The target is an Hpt domain-containing protein from an unclassified Paracoccus.

Target sequence: MLDWGRIHELREEVGEDEFSLILDLFLDEVEGVVMRLAGREPARLASDLHFLVGCARNLGFRSFDRICVRSERLACNDRADEIRLDELIACYASSKRALFQGLQADQLGEGRWRA

Starting nanobody, numbered sequentially along the chain: DVQLVESGGGVVQPGGSLRLSCVASGYPFRYLIMGWYRQAPGKEREKVAHIDIRGTTEYADSAKGRFTISRDESKNTVYLQMNSLRPEDTAAYYCRAFALGGLRNYWGQGTLVTVSS

Predicted structure:
């Protein structure tokens, strides 16, 4: 579901203090695009999905990356009605939960990557 | 790739002022978290200030009340207004951009600020 190697690499690059800020700002932007997709606005669908693919890869949301790639292909091939937006939204929500659950475990000293 | 060009460094007397500028290109400026860092000789680089995409600012304790960070979207530029300068502010000052969508840092070449009598 997640690439924890990528997530920890980001945390090391920006430092602990900025990691929370950057993560909050990044996810707020992604969620704004996801909400726009849920509104089913066809003029922006392919470009919004392309944006989400990049975001998913850069943070290491592997499962969300795969769903966004499939959905972008459908949008680009006049098959937008086959896009499972409910699955896409659910995958994002699951990925976000797994991220914060994993980060909480690290704060309690359970993460080996800090050692 | 984000490119950052700093300017405004120089030599100034204690109590003086300088305004640093950093022009960003190669990425939409509205998605850059901009900041200023500094490194004095023999010391580690330290954060001075940042300004995020919403305009929210944060300052290091050493900068509060004396330095002001601001951004101008129309010029793709971030500024650091430095007032009441002290000899301990002598350092190389680096512009930093964090590209929000790319999740990557970018750094300028640095501009030297010297505060001496």
């Amino acid at each position: 579901m997640l690439d924890w190697g990528r997530i920890h690499e980001l945390r090391e690059e920006v430092g602990e203090d900025e990691f929370s800020l950057i993560l909050d700002l990044f996810l707020d932007e992604v969620e704004g695009v996801v909400m726009r997709l849920a509104g089913r606005e066809p003029a922006r669908l392919a470009s919004d999905l392309h944006f989400l693919v990049g975001c998913a890869r850069n943070l290491g949301f592997r499962s969300f990356d795969r769903i966004c790639v499939r959905s972008e292909r459908l949008a680009c091939n006049d098959r937008a009605d086959e896009i499972r937006l409910d699955e896409l939204i659910a995958c994002y929500a699951s990925s976000k939960r797994a991220l914060f659950q994993g980060l909480q475990a690290d704060q309690l000293g359970e993460g080996r990557w800090r050692a | 790739d984000v490119q950052l060009v700093e300017s405004g460094g120089g030599v100034v007397q204690p109590g003086g002022s300088l305004r640093l500028s950093c022009v960003a290109s190669g990425y939409p400026f509205r998605y850059l978290i901009m900041g200023w860092y500094r490194q004095a000789p023999g010391k580690e680089r330290e954060k001075v200030a940042h300004i995020d995409i919403r305009g929210t600012t944060e300052y290091a304790d050493s900068a509060k009340g004396r330095f002001t960070i601001s951004r101008d979207e129309s010029k793709n530029t971030v500024y650091l207004q430095m007032n009441s300068l002290r000899p301990e502010d002598t350092a190389a000052y680096y512009c930093r951009a964090f590209a929000l969508g790319g999740l990557r840092n970018y750094w300028g070449q640095g501009t030297l600020v010297t505060v001496s009598s």

Every structure and binding effect here comes from a prediction model's assessment of the interface, and none was measured.

Bearing R54K/F98W/L103E, the nanobody is predicted to bind far less strongly than the starting design, which serves as the reference. The mutant has no reliable pose, so only the old contacts can guide us. In CDR3, F98 packs against target L10, V14 and I22, while L103 lies against target L10, F26, N58 and L59 and hydrogen-bonds to target R6 through its backbone. Glutamate would put a charge into that largely hydrophobic patch, and tryptophan may fit its site poorly. The CDR2 edit shortens a residue that pairs with target D28 but keeps its charge.

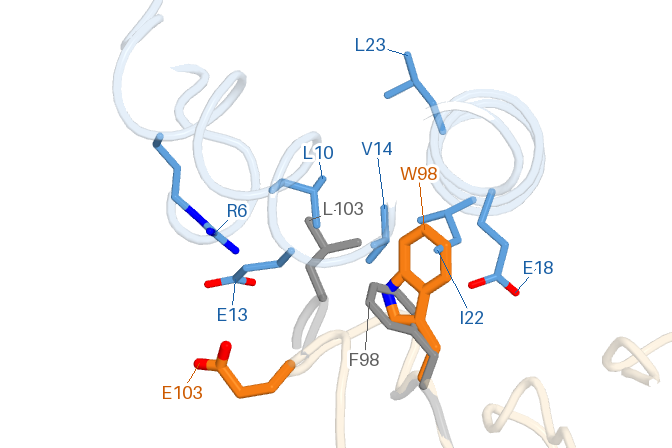
F98W and L103E laid onto the reference pose near target R6, L10, V14 and I22, with old side chains gray, new ones orange and target residues blue. The close-ups each come from a single predicted structure, whose polar contacts are dashed; only those that persist from model to model count as bonds in the text.

The predicted effect of A99S/G101L/G102T on binding, judged against the reference, is an improvement. G101 offered only a backbone hydrogen bond to target N58, and L101 keeps that bond while adding packing against target F51. Position 99 still has no steady contact, and 102 still only grazes target R6 and N58. Elsewhere, binder I53 gains packing on target E29 and binder H50 loses it on target L21. Leucine covering an aromatic ring is the likeliest source of the gain, though it is not tested alone. All three edits carry forward in the new reference.

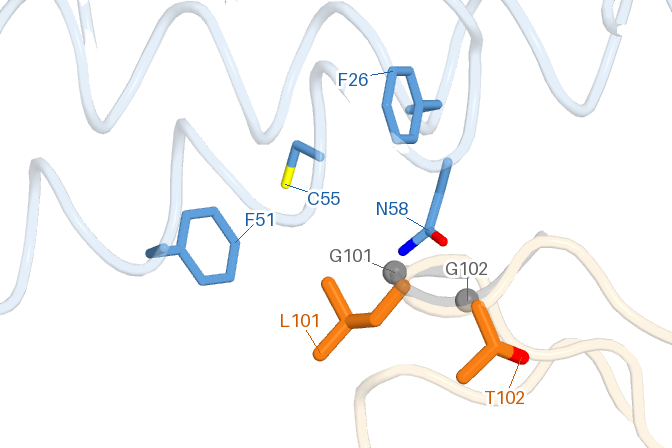
G101L and G102T with target F26, F51, C55 and N58.

If Y31F/F98N/S99G is engineered into this binder, the target is expected to find it a far looser partner. The model cannot place it with confidence. Y31 in CDR1 only brushed target E29 and F51, and S99 had no steady contact, so suspicion falls on F98N. A small polar amide is a poor substitute for a phenyl ring among target L10, V14 and I22.

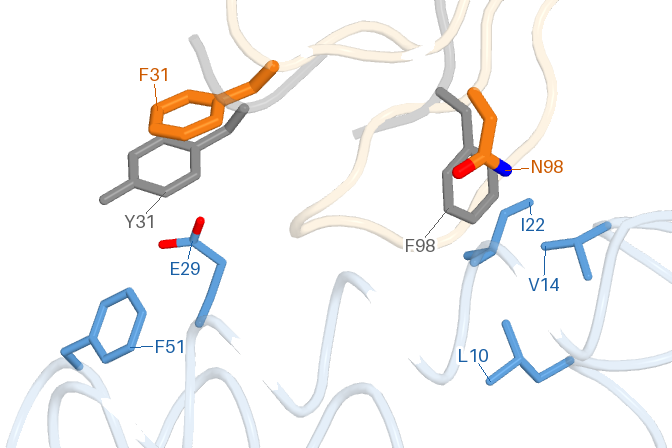
F98N and Y31F with target L10, V14, I22, E29 and F51.

With F29S/R54K/F98N, the nanobody is again predicted to bind far more weakly, without a dependable pose. F29 in CDR1 had no steady target contact, while R54 packed on target L25 and formed salt bridges with target D24 and D28. Lysine may not bridge both acids, but the edit shared with the previous mutant is F98N, which points again to lost hydrophobic packing.

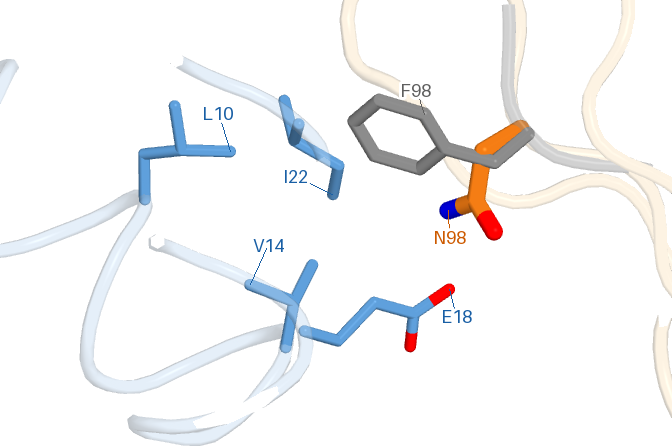
F98N laid onto the reference pose beside target L10, V14, E18 and I22.

The computed effect of Y31E/F98M/L103R is a large reduction in binding, and no convincing complex emerges. Methionine keeps position 98 hydrophobic but gives up the flat, rigid ring. Arginine at 103 brings a positive charge to a nonpolar site next to target R6, and glutamate at 31 could be repelled by target E29. Any of these could contribute.

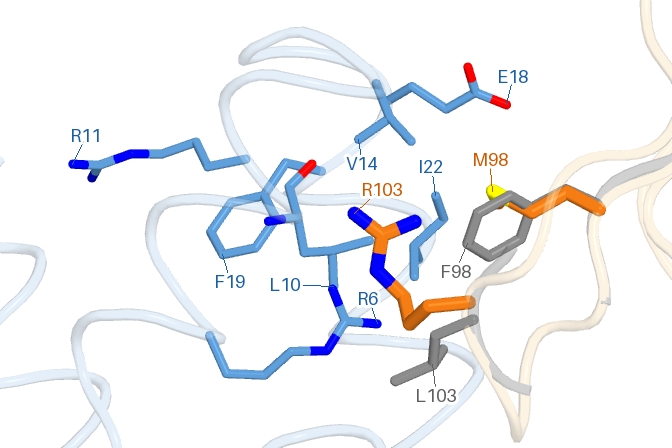
L103R and F98M laid onto the reference pose near target R6, L10, V14 and I22.

Put L101I/T102H/L103V into the reference and the target is predicted to find it a much looser partner. Its pose is uncertain. Both leucines become beta-branched residues, which are still hydrophobic but carry their bulk closer to the backbone. That could spoil the reach of 101 to target F51 and of 103 to target L10, F26 and L59, or disturb their backbone hydrogen bonds. Histidine also enlarges the barely engaged position between them.

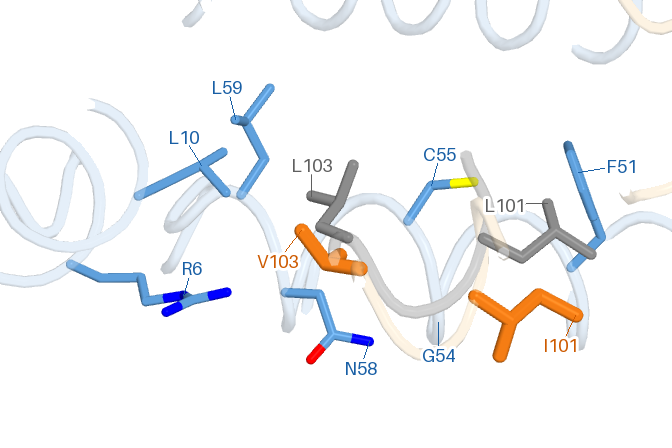
L103V and L101I with target R6, L10, F51, N58 and L59.

Carrying R54K/L101N/L103V, the binder is modelled as binding far less strongly, again with no trustworthy pose. Alongside the conservative CDR2 change, asparagine replaces the leucine on target F51 with a polar group, and valine shortens 103. The recurrence of L103V suggests that hydrophobicity alone is not enough there, although position 101 changes in both mutants too.

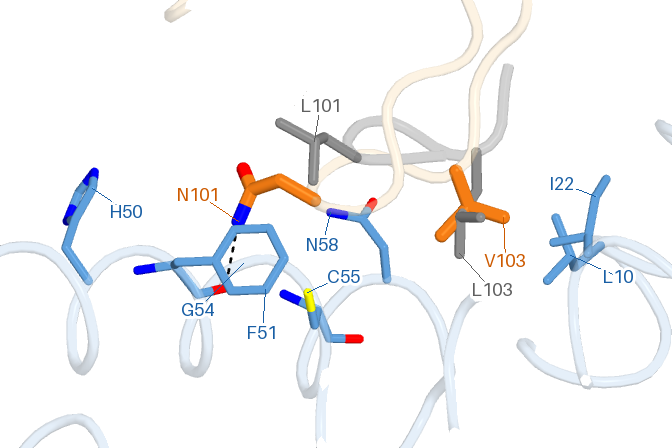
L103V and L101N with target L10, I22, F51 and N58.

For I53K/R96N/F98S, the predicted effect against the reference is a steep drop in binding. I53 packed on target E29, and lysine might in principle pair with that acid, but there is no credible pose to show it. Meanwhile R96N removes a CDR3 salt bridge to target E18, and F98S leaves only a small hydroxyl-bearing side chain to face the hydrophobic patch.

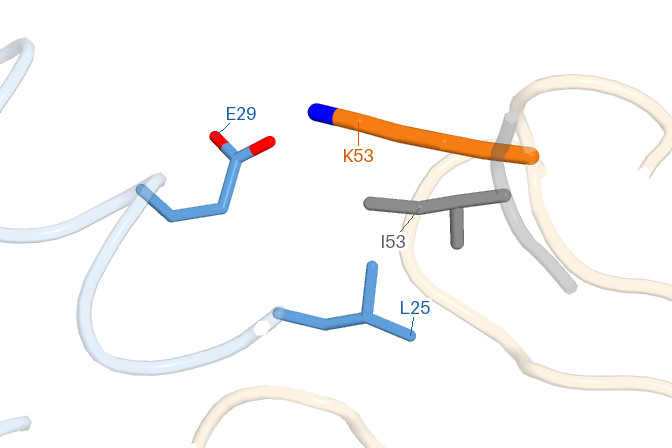
I53K laid onto the reference pose next to target L25 and E29.

If D52H/F98L/T102D is introduced, the target should find the nanobody a far looser partner, according to the prediction. The model settles on no clear arrangement. D52 in CDR2 rested against target L25, where histidine changes both shape and charge. Leucine at 98 may cover less of target L10, V14 and I22 than the ring did, and aspartate adds a charge near target R6 and N58. Their shares of the loss cannot be separated.

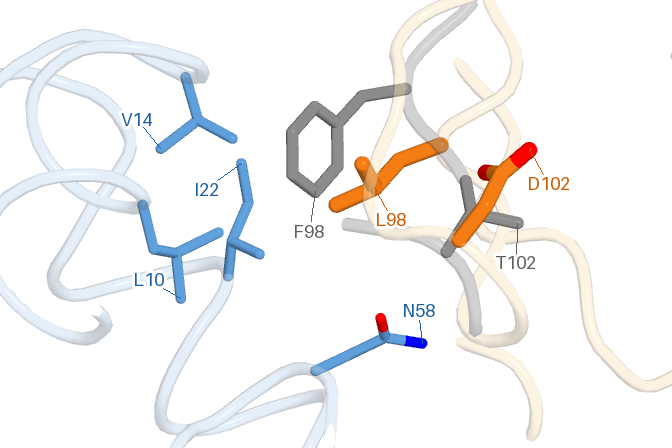
F98L and T102D with target L10, V14, I22 and N58.

Bearing F29S/Y31F/R54K, the nanobody is predicted to bind more strongly. K54 keeps the packing on target L25 and the salt bridge to target D28, giving up the one to D24. Neither S29 nor F31 makes a steady contact, but their CDR1 neighbours gain some: L32 now packs on target L25 and F26, and I33 on target E18. Binder L100 loses target L25. The edits may let CDR1 settle differently against the helical surface, though none can be credited alone. All three appeared earlier in weaker mutants, which makes their companions there the likelier culprits. This mutant becomes the reference.

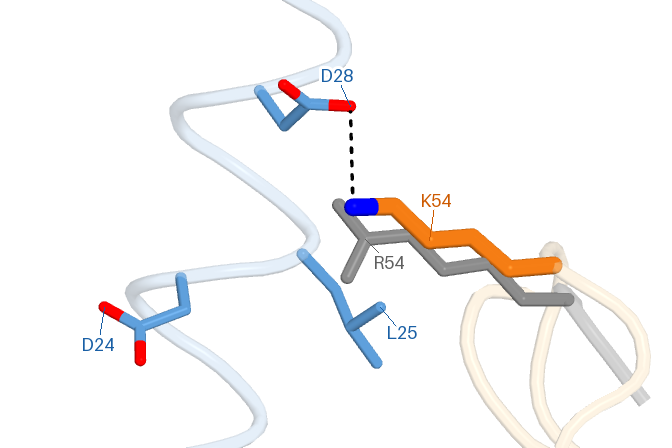
R54K with target D24, L25 and D28.

The effect of D52E/F98A/L103M on predicted binding is a reduction. E52 still packs on target L25, but A98 only grazes target I22. M103 touches target L10, I22 and F26, without leucine's contacts to N58 and L59 or the backbone bond to R6. Binder I33 and K54 also lose packing. New hydrogen bonds from binder Y37 to target E18 and from binder N105 to the backbone of target V14 apparently do not make up the difference. The contacts do not establish why this loss is milder than with the earlier replacements of F98.

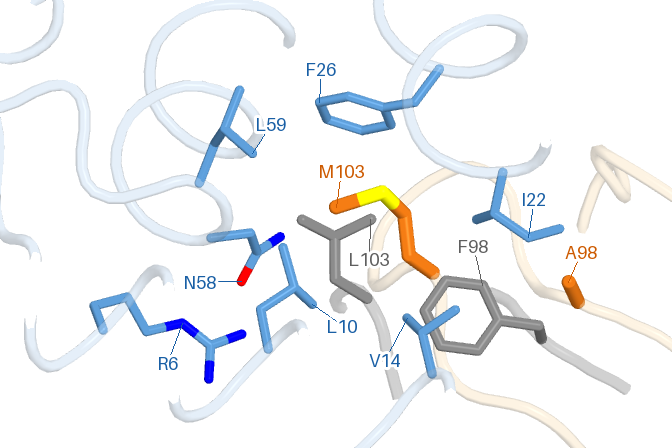
L103M and F98A with target R6, L10, V14, I22, F26, N58 and L59.

With L32F/D52E/L101Y engineered in, the target is expected to find the binder a much looser partner. Locally, little looks amiss: F32 keeps target L25 and F26 and adds E29, and Y101 keeps both the packing on target F51 and the backbone bond to N58. However, E52 moves from target L25 to L21, and binder I33, I53 and K54 lose packing on target E18, E29 and L25, respectively. The larger side chains may shift CDR1 and CDR2 out of their close fit.

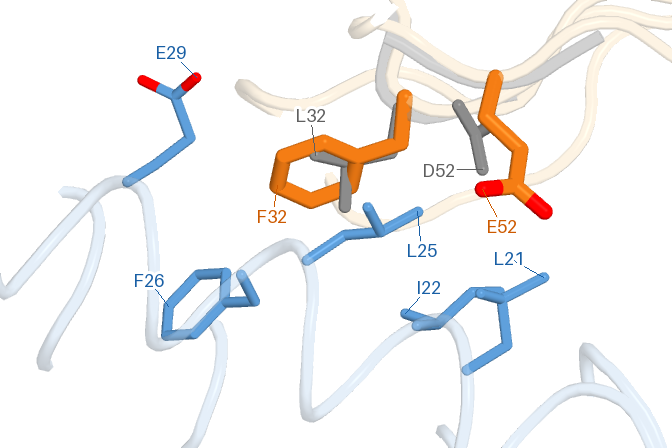
L32F and D52E with target L21, I22, L25, F26 and E29.

Bearing H50R/I53V/R96N, the nanobody is computed to bind less strongly. V53 still packs on target E29. N96 loses the salt bridge to target E18, while R50 in CDR2 forms one where histidine hardly touched. Moving the charge seems an incomplete replacement, since binder F98 also loses target L10, binder I33 loses its packing on target E18, and binder N105 loses a backbone bond to target E13. R96 may help position CDR3 as well as supply a charge.

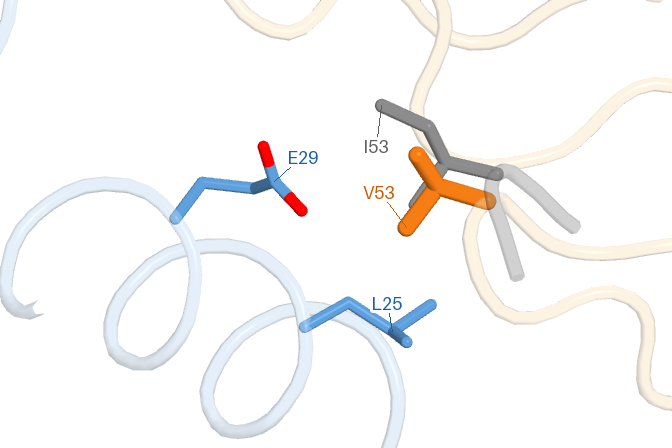
I53V with target L25 and E29.

Judged against the reference, the predicted effect of F98L/T102D/R104P is a large reduction in binding. L98 holds target V14 and I22 but falls short of L10, and D102 has no steady contact. P104 only skims target E13, as arginine did, yet proline constrains the backbone, which may explain why its neighbours suffer: L103 loses target L59 and N105 loses its backbone bond to target E13. Binder I33 also slips off target E18, and a new backbone bond from binder L100 to target N58 does not rescue the mutant.

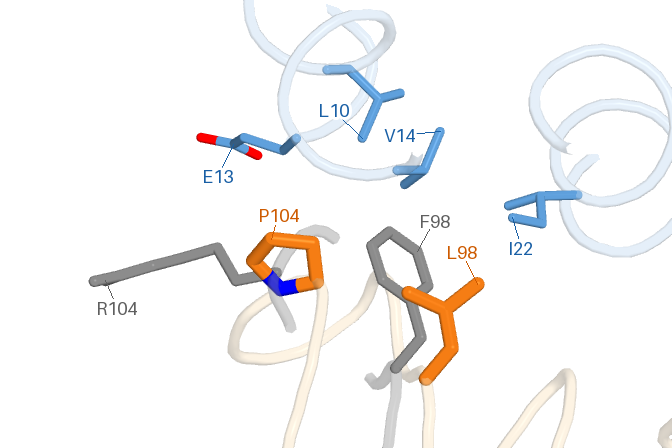
F98L and R104P with target L10, E13, V14 and I22.

If L32I/I33K/R96Y is built into the binder, the prediction is a far looser partner for the target. I32 keeps target L25 and F26 and adds I22. K33 makes a salt bridge to target E18, but gives up isoleucine's packing across target E18, L21, I22 and L25. Y96 has no steady contact, and framework residue K47 loses its own bridge to that glutamate. The new ion pair thus appears to cost both a hydrophobic contact surface and the established charge pairing.

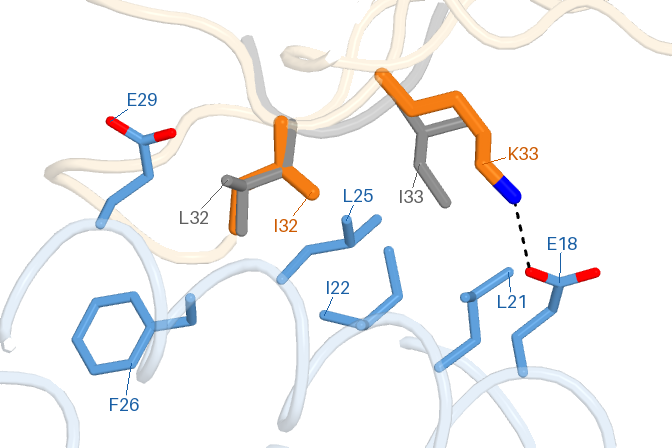
L32I and I33K with target E18, L21, I22, L25 and F26.

Carrying I53Y/F98D/L100K, the nanobody is predicted to bind far less strongly, and its placement is unreliable. L100 packed on target F26, E29 and F51, so this mutant puts charges at two largely hydrophobic CDR3 sites, 98 and 100. Stripping water from those charges would probably be costly, even with target E29 near the lysine. Tyrosine also adds bulk where I53 met that same glutamate.

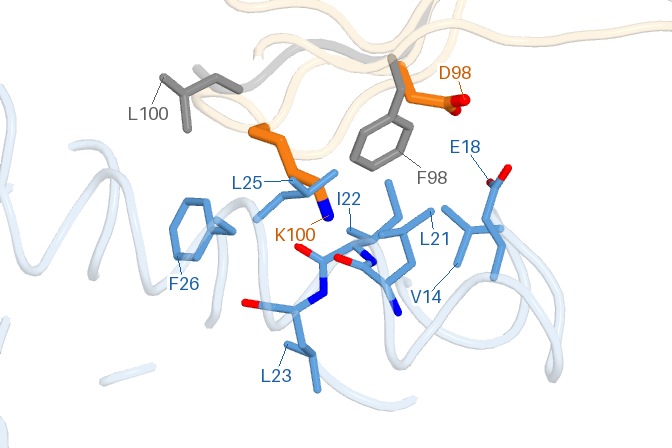
L100K and F98D laid onto the reference pose near target V14, I22, L25 and F26.

The modelled effect of R96S/L103G/R104T on binding is a large reduction. S96 no longer reaches target E18, and T104 remains on the fringe of target E13. G103 keeps the backbone bond to target R6 but has no side chain to pack on L10, F26, N58 and L59, so that bond appears insufficient by itself. Binder F98 picks up target F26 and binder L100 gains target C55 and N58, while binder I33 and K54 lose packing.

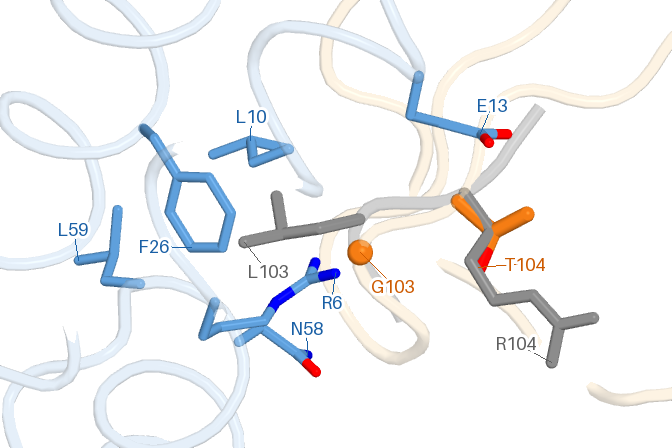
L103G and R104T with target R6, L10, E13, F26, N58 and L59.

The best design overall combines A99S/G101L/G102T with F29S/Y31F/R54K. It has a confidently modelled interface and is predicted to bind far better than the starting nanobody.

Final sequence: DVQLVESGGGVVQPGGSLRLSCVASGYPSRFLIMGWYRQAPGKEREKVAHIDIKGTTEYADSAKGRFTISRDESKNTVYLQMNSLRPEDTAAYYCRAFSLLTLRNYWGQGTLVTVSS

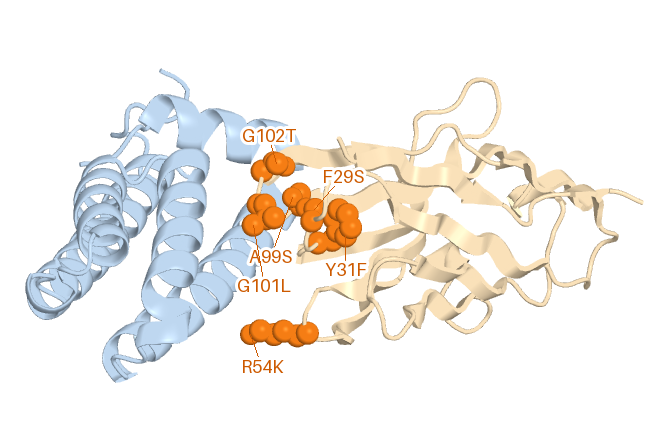
The whole final complex, with the target pale blue, the binder pale orange and side chains that differ from the start as orange spheres.

For this target, the predictions favor closely fitted hydrophobic side chains across its helices. CDR3 supplies phenylalanine at 98 for target L10, V14 and I22, and leucine at 103 for target L10, F26, N58 and L59. Leucines at 100 and 101 cover target F51, with 100 also reaching F26 and E29. In CDR1, L32 and I33 extend the coverage over target L21, I22, L25 and F26, while D52 and I53 in CDR2 rest on target L25 and E29.

Around that core, the favored design uses binder K47 and R96 to pair with target E18, and binder K54 to pair with target D28. Backbone hydrogen bonds run from binder 101, 103 and 105 to target N58, R6 and E13, respectively.

The predictions argue against charged or small polar residues at the hydrophobic positions, against proline or extra bulk in the fitted loops, and against moving the charge off 96. Every mutant that replaces F98, L103 or R96 fares worse, even with chemically similar substitutes at 98 and 103. Because the edits always come in groups, these are recurring patterns rather than isolated effects of single residues.